The binder covers a broad, mostly helical face of an Escherichia coli lyase, where aromatic and aliphatic patches lie among glutamines and charged side chains. It is a 67-residue minibinder, and it meets this face mainly with its second and third helices.

Target sequence: MSNTYQKRKASKEYGLYNQCKKLNDDELFRLLDDHNSLKRISSARVLQLRGGQDAVRLVIEFCSDKNYIRRDIGAFILGQIKICKKCEDNVFNILNNMALNDKSACVRATAIESTAQRCKKNPIYSPKIVEQSQITAFDKSTNVRRATAFAISVINDKATIPLLINLLKDPNGDVRNLA

Starting binder: MNVEAEIRAIENDPDQTSEALFLRINVLYDTLRDFSRNGTGSAEDRRTLSELIDFLWKVQDEVEAEQ

Modelled complex:
């Protein structure tokens, strides 16, 4: 019967994504500022699929903007956008710094998820995710702790098992099923 | 959300374009994200989804290299 993928293809999000595919990069970047989060995500997905050095450079600029909405979508895009091999360290380091240090919990959570996604394509970063998670698993924000649980699940590294135990002790309980 | 159903759907999908694989990968990431938000999904299911993501990225890389 219908599965999650088929439901996604019928969704409003997929409809917006198909509309965004028709836009050039300048138009897509303008939509990253849209007040509607579905439009921001849909345009971000098209940018991720297209890649390109000019797009990556502009996304990195978003990651240092004063507006947390721009930093958030910038971090989201960097998680899966195609980049050259020589750019991998710089992109990972930007995301890792945002995961640990951004003043917005929303941005920290997004950056954490994106570091795990980069690690999935380049597992050499797995020890850095373990190190990052030892800090972010104790973040004051529930969203950051949930993002840490996601990152641990994504990298699927046995070194993260002790952190999963700590996340099970989280009083909100949303992360307790990871162990 | 049924992990076994997602695996079967991937195995039976004839659409192996780079875009289709990208969209499939995003569904799997969203599933793991939902598990983390809702406190659902067994450790085995999470591991299976993670390995499936690895597999689909490998397939996508192969598709793009053949272009």
């Amino acid at each position: 019967m219908s599965n999650t993928y088929q439901k996604r293809k019928a969704s409003k999000e997929y409809g917006l994504y198909n509309q965004c595919k028709k836009l050039n990069d300048d138009e897509l970047f303008r939509l990253l500022d849209d007040h509607n989060s579905l439009k921001r995500i849909s345009s971000a997905r098209v940018l991720q699929l297209r890649g390109g050095q000019d797009a990556v450079r502009l996304v990195i600029e978003f990651c240092s903007d004063k507006n947390y909405i721009r930093r958030d979508i910038g971090a989201f895009i960097l998680g899966q956008i195609k980049i050259c091999k020589k750019c991998e360290d710089n992109v990972f380091n930007i995301l890792n710094n945002m995961a640990l240090n951004d003043k917005s919990a929303c941005v920290r959570a997004t950056a954490i998820e994106s570091t795990a996604q980069r690690c999935k394509k380049n597992p050499i970063y797995s020890p850095k995710i373990v190190e990052q998670s030892q800090i972010t698993a104790f973040d004051k924000s529930t969203n950051v702790r949930r993002a840490t649980a996601f990152a641990i699940s994504v990298i699927n590294d046995k070194a993260t098992i002790p952190l999963l135990i700590n996340l099970l002790k989280d009083p909100n309980g949303d992360v307790r099923n990871l162990a | 959300m049924n992990v076994e159903a997602e695996i079967r759907a991937i195995e039976n999908d004839p659409d192996q374009t780079s875009e289709a694989l990208f969209l499939r990968i995003n569904v799997l990431y969203d599933t793991l994200r939902d598990f983390s938000r809702n406190g659902t999904g067994s450790a085995e299911d999470r591991r299976t989804l993670s390995e499936l993501i690895d597999f689909l990225w490998k397939v996508q890389d192969e598709v793009e290299a053949e272009q």

All structures here are computed, and the effect of each change is judged from a model's assessment of the interface, not from measurement. Each step alters the binder and is compared with the working design, the best sequence up to that point.

The first step, Ala20→Asn with Arg24→His on helix 2, is expected to leave affinity about the same. His24 lies against the target's Tyr5 as the arginine does, and Asn20, like the alanine, only grazes the surface. The starting sequence remains the working design.

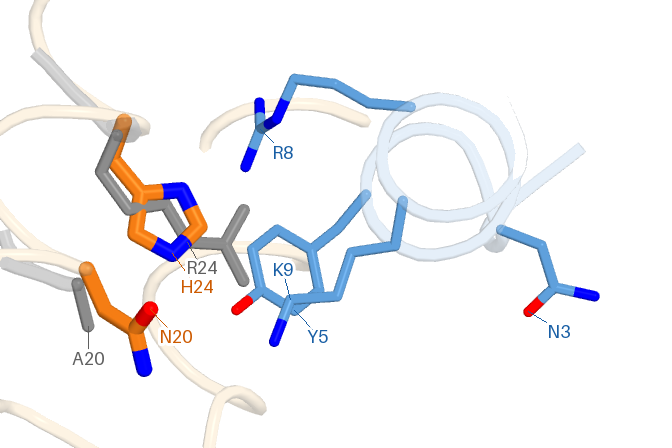
Arg24→His and Ala20→Asn near the target's Asn3, Tyr5, Arg8 and Lys9, with old side chains in gray, new ones in orange and target residues in blue. These views use one predicted model apiece and draw its polar contacts as dashes; the text follows the consensus of the predictions, so the two can differ.

Tyr29→Asn with Glu51→Gln is expected to reduce affinity, and neither is kept. Tyr29, on helix 2, spans the target's Gln80, Gln117, Phe150 and Val154. Asparagine hydrogen-bonds to Gln80 but no longer reaches the hydrophobic pair, and the binder shifts. Since the binder's Glu51 is hardly in contact to begin with, the missing ring is the likelier cause.

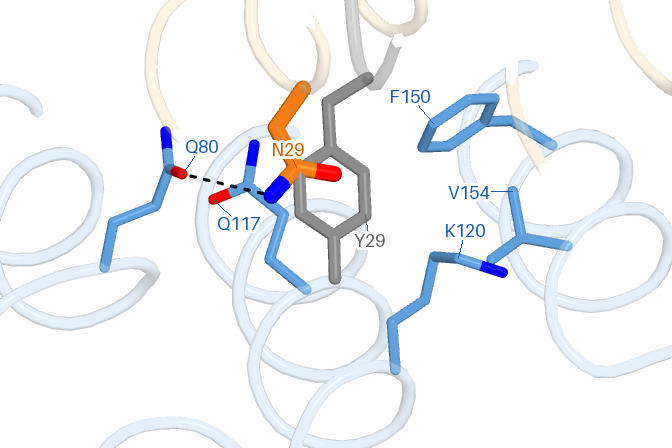
Tyr29→Asn among the target's Gln80, Gln117, Lys120, Phe150 and Val154.

Next come Glu6→Thr, Arg24→Met and Arg46→Tyr, which together are expected to reduce affinity sharply and are discarded. Position 6, on helix 1, loses its hydrogen bond to the target's Thr4, and position 24 leaves the target's Tyr5. On helix 3, Tyr46 still touches the target's Ser153 but gives up arginine's hydrogen bond there and its contact with Leu178. Any of these losses could contribute.

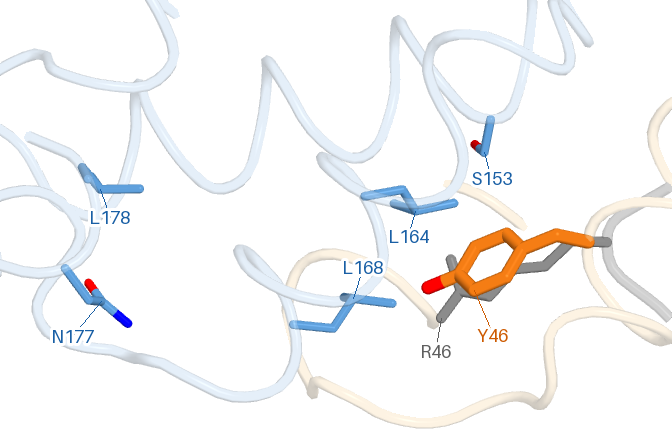
Arg46→Tyr near the target's Ser153, Asn177 and Leu178.

Ala20→Gln with Phe22→Tyr is expected to enhance affinity, and the pair enters the working design. Tyr22 keeps phenylalanine's packing against the target's Arg45 and Leu49, while its hydroxyl hydrogen-bonds to Gln48 and Gln80. A ring with a polar tip plausibly suits this hydrophobic spot edged with amides. The longer Gln20 reaches the target's Tyr14. The binder also settles into a new position, so the credit cannot be divided between the two.

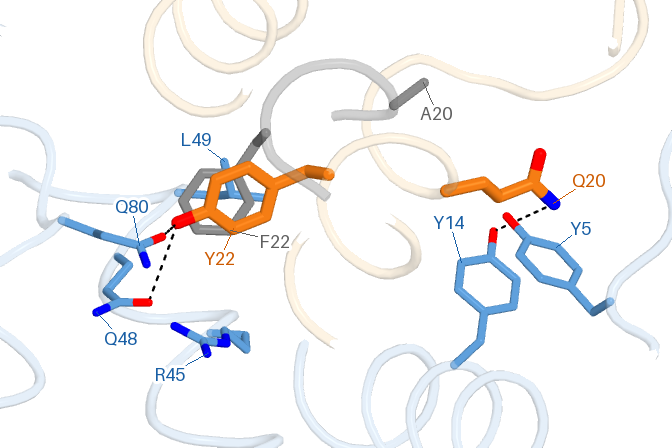
Phe22→Tyr and Ala20→Gln with the target's Tyr14, Arg45, Gln48, Leu49 and Gln80.

Leu21→Lys, Leu23→Ile and Gln60→Arg are expected to enhance affinity as a group, and all are carried forward. Ile23 retains leucine's contacts with the target's Tyr14, Tyr17 and Arg45 and adds Glu13. On helix 3, Gln60 hydrogen-bonds to the backbone of the target's Gln80, and arginine extends this to the backbone of Gln48, a good use of a long hydrogen-bond donor. The binder's Tyr22 meanwhile loses its own bond to Gln48. Position 21 has no lasting contact before or after, though lysine may suit an exposed site better.

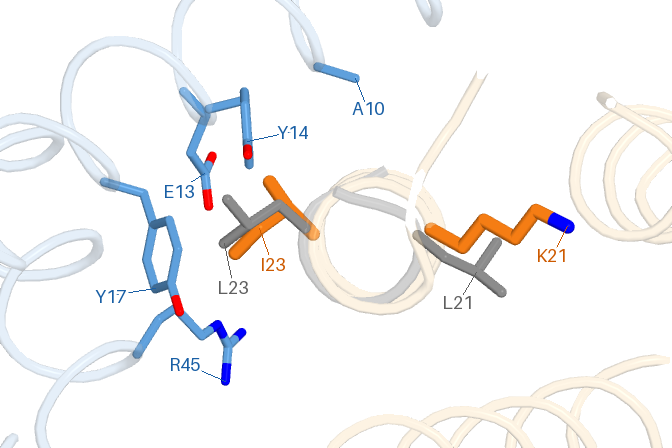
Leu23→Ile and Leu21→Lys, shown with the target's Glu13, Tyr14, Tyr17 and Arg45.

Combining Ile23→Leu, Asn38→Gln and Ser42→Thr is expected to make little difference to affinity, so the working design stands. Leucine drops the contact with the target's Glu13 but holds the rest. Position 38 merely brushes the target's Arg146 with either amide, and position 42, in a loop, stays clear of the interface. This suggests that Ile23 is not the main source of the preceding gain.

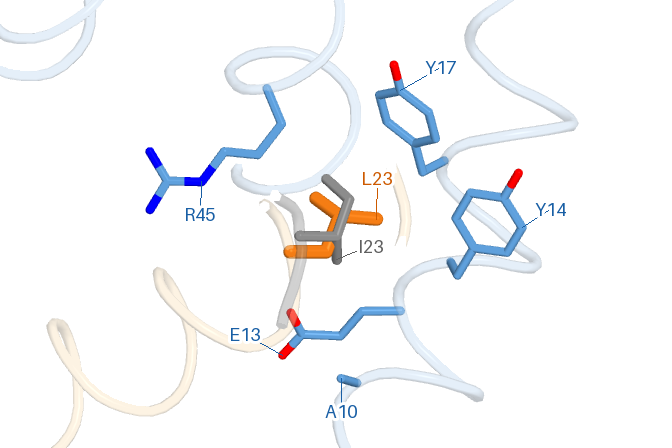
Ile23→Leu beside the target's Glu13, Tyr14, Tyr17 and Arg45.

With Ile23→Leu and Arg24→Lys, the expected affinity is again essentially unchanged, and neither is adopted. Leu23 loses the target's Glu13 and Arg45 but stays on Tyr14 and Tyr17, apparently the contacts that count. Arg24 rests on the target's Ala10, close to the like charge of Lys7, whereas Lys24 lies against Tyr14. Both positions seem to tolerate conservative changes.

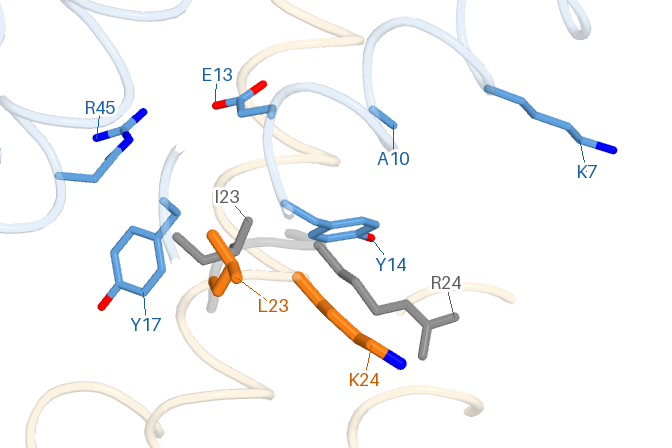
Ile23→Leu and Arg24→Lys near the target's Lys7, Ala10, Tyr14 and Tyr17.

Asp30→Glu with Arg60→Leu is expected to reduce affinity greatly and is set aside. Glu30 preserves aspartate's salt bridge to the target's Arg45. Leu60 packs against the target's Leu49, Gln80 and Lys82, but its side chain cannot hydrogen-bond to the backbone of Gln48 or Gln80. That loss is the more obvious explanation, although the longer acid may also disturb helix 2.

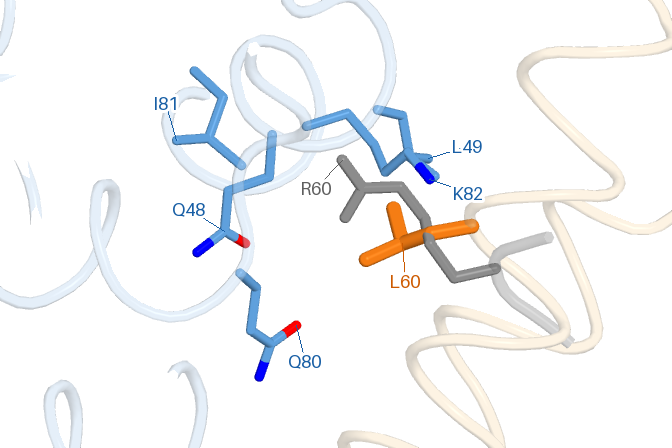
Arg60→Leu with the target's Gln48, Leu49, Gln80 and Lys82.

A large reduction in affinity is expected from Gln20→Met, Trp57→His and Val63→Ser, so none is retained. Trp57, on helix 3, lies across the target's Gln80, Lys120 and Lys121 and hydrogen-bonds to the backbone of Gln117. The smaller histidine keeps only Lys121, and the binder moves. Met20 still meets the target's Tyr14 and position 63 remains marginal, which points toward the loss of the indole.

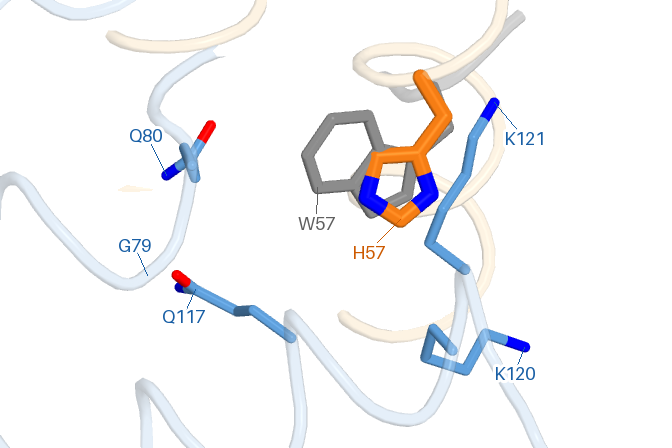
Trp57→His among the target's Gln80, Gln117, Lys120 and Lys121.

Glu6→Gln with Leu32→Arg is expected to reduce affinity steeply, and the working design is unchanged. The direct contacts explain little: position 6 loses its packing with the target's Asn3, and position 32 a faint touch on Phe150. Elsewhere, the binder's Leu49 leaves the target's Ser153 and Val154. Leu32 may help hold the binder's helices together, a job that a charged side chain would do poorly.

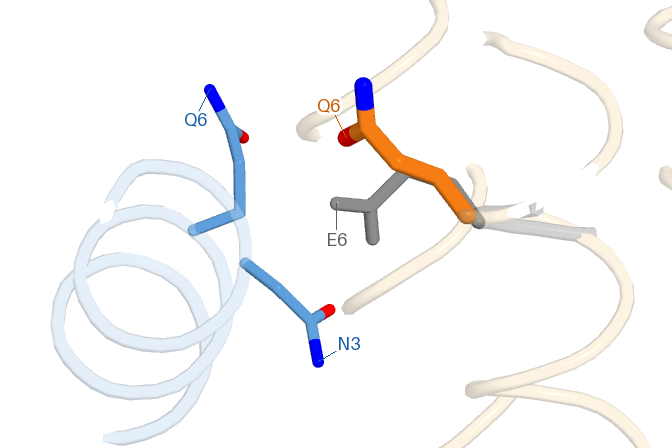
Glu6→Gln on the binder, beside the target's Asn3 and Gln6.

The pairing of Arg46→Val and Trp57→Tyr is expected to reduce affinity and is dropped. Valine, like arginine, contacts the target's Ser153. Tyr57 maintains the bond to the backbone of the target's Gln117 and the packing on Lys121, but loses Gln80 and Lys120. Histidine loses those same contacts, suggesting that tryptophan's breadth matters, though neither replacement is tested alone.

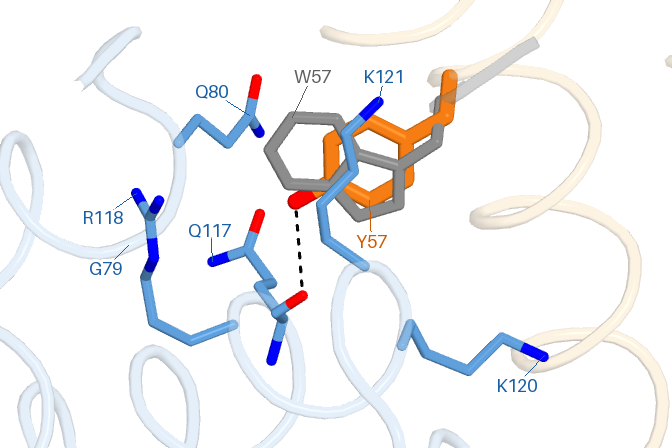
Trp57→Tyr with the target's Gln80, Gln117, Lys120 and Lys121.

Tyr22→Arg with Val27→Tyr is expected to reduce affinity severely and goes no further. In the working design, Tyr22 touches the target's Leu49 and hydrogen-bonds to Gln80, while Val27 sits against its Lys9, Ala10 and Glu13. The variant cannot be placed reliably, so its contacts are unknown. A positive charge near the target's Arg45, or a bulky ring in valine's space, could be responsible.

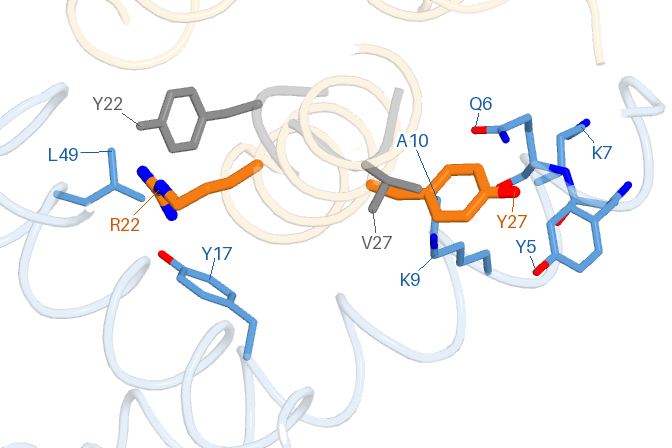
Val27→Tyr and Tyr22→Arg, with the variant laid onto the earlier design's pose, near the target's Lys9, Ala10, Tyr17 and Leu49.

Together, Glu19→Arg, Leu56→Phe and Arg60→Tyr are expected to reduce affinity by a wide margin, and they are not taken up. Glu19, on helix 2, hydrogen-bonds to the target's Tyr17 and forms a salt bridge with its Lys21. Arginine forfeits both and brings like charges together, a probable penalty. Phe56 contacts the target's Gln80 as leucine does. Tyr60 bonds to the backbone of the target's Gln48 and Lys82 but, like Leu60, lacks the bond to Gln80.

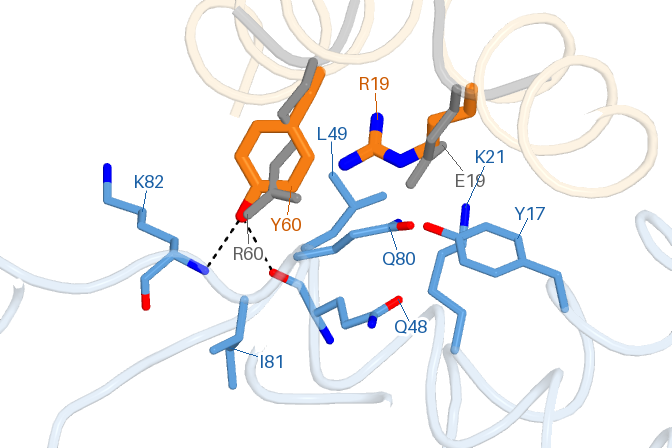
Arg60→Tyr and Glu19→Arg with the target's Tyr17, Lys21, Gln48, Gln80 and Lys82.

For Leu32→Ile, Arg37→Glu and Ser50→Ile, the expectation is greatly reduced affinity, and all are left behind. Arg37, on helix 2, pairs with the target's Glu113 and hydrogen-bonds to Thr110 and Arg146, all of which glutamate gives up. On helix 3, Ile50 trades serine's hydrogen bonds to the target's Lys120 and Val154 backbone for packing on Ser153 and Val154. Ile32 has no steady contact. The added hydrophobic contact seems a poor return for the polar bonds lost.

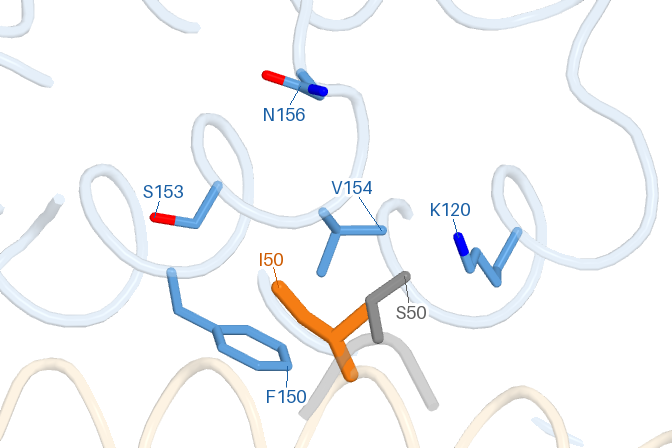
Ser50→Ile among the target's Lys120, Ser153, Val154 and Asn156.

Gln20→Ala and Lys21→Leu, which restore starting residues, are expected to reduce affinity, so glutamine and lysine stay. Alanine falls short of the target's Tyr14, and position 21 remains outside the interface. The binder shifts, its Tyr22 exchanging the bond to the target's Gln80 for bonds to Gln48 and the Arg45 backbone. At least one of the two residues removed therefore appears useful, perhaps by steadying the placement of helix 2.

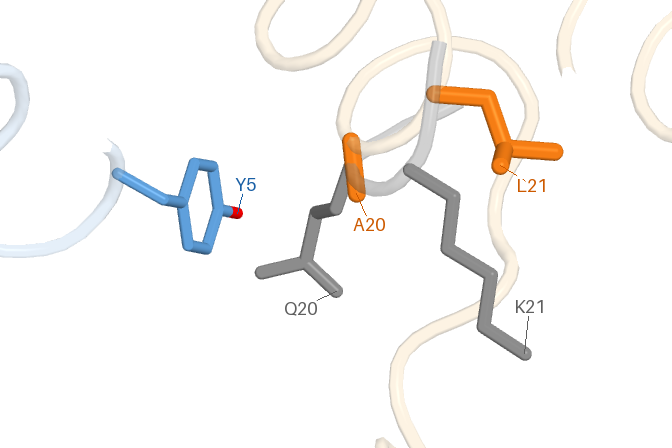
Gln20→Ala and Lys21→Leu near the target's Tyr5, with the old binder laid onto the new pose.

Glu19→Lys with Leu56→Phe is expected to reduce affinity strongly and is not kept. Lys19 only skims the target's Tyr17, and the salt bridge to the target's Lys21 is gone. Phe56 adds the target's Gln117 to leucine's contact with Gln80. Charge reversal at position 19 is again the natural suspect, but Phe56 accompanies both reversals and may share the blame.

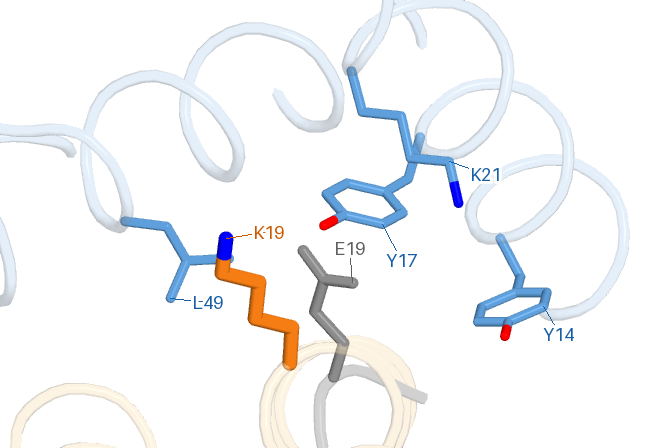
Glu19→Lys beside the target's Tyr14, Tyr17, Lys21 and Leu49.

The best design overall carries Ala20→Gln, Leu21→Lys, Phe22→Tyr, Leu23→Ile and Gln60→Arg. Its interface is modelled with confidence, and its expected affinity exceeds that of the starting binder.

Final binder: MNVEAEIRAIENDPDQTSEQKYIRINVLYDTLRDFSRNGTGSAEDRRTLSELIDFLWKVRDEVEAEQ

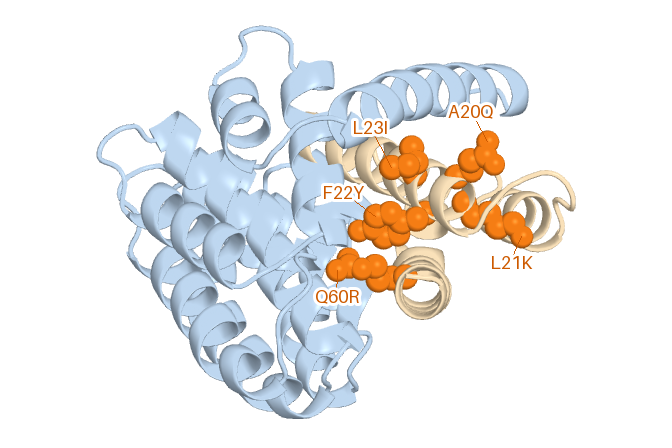
The whole final complex, with the target in pale blue, the binder in pale orange and side chains that differ from the start as orange spheres.

The predictions favor a binder that combines packing with well-placed polar bonds, although grouped changes make each assignment an inference. On helix 2, they favor an acid at 19 for the target's Tyr17 and Lys21, glutamine at 20 for its Tyr14, and lysine at 21 away from the interface. Tyrosine suits 22, between the target's Leu49 and Gln80, and either isoleucine or leucine serves at 23. Position 29 appears to need a ring that reaches the target's Phe150. The binder's Asn26 and Asp30 engage the target's Arg45, and its Arg33 and Arg37 pair with the target's Glu113.

On helix 3, the favored residues are serine at 50 and aspartate at 54 for the target's Lys120, tryptophan at 57 across its Gln80, Lys120 and Lys121, and arginine at 60 for the backbone of its Gln48 and Gln80. The predictions argue against charge reversal at binder positions 19 and 37, smaller side chains at 29 and 57, and trading hydrogen bonds for hydrophobic contact at 50 and 60. They also counsel caution with added bulk at 27 or 56 and with replacing the binder's Glu6, Leu32 or Arg46.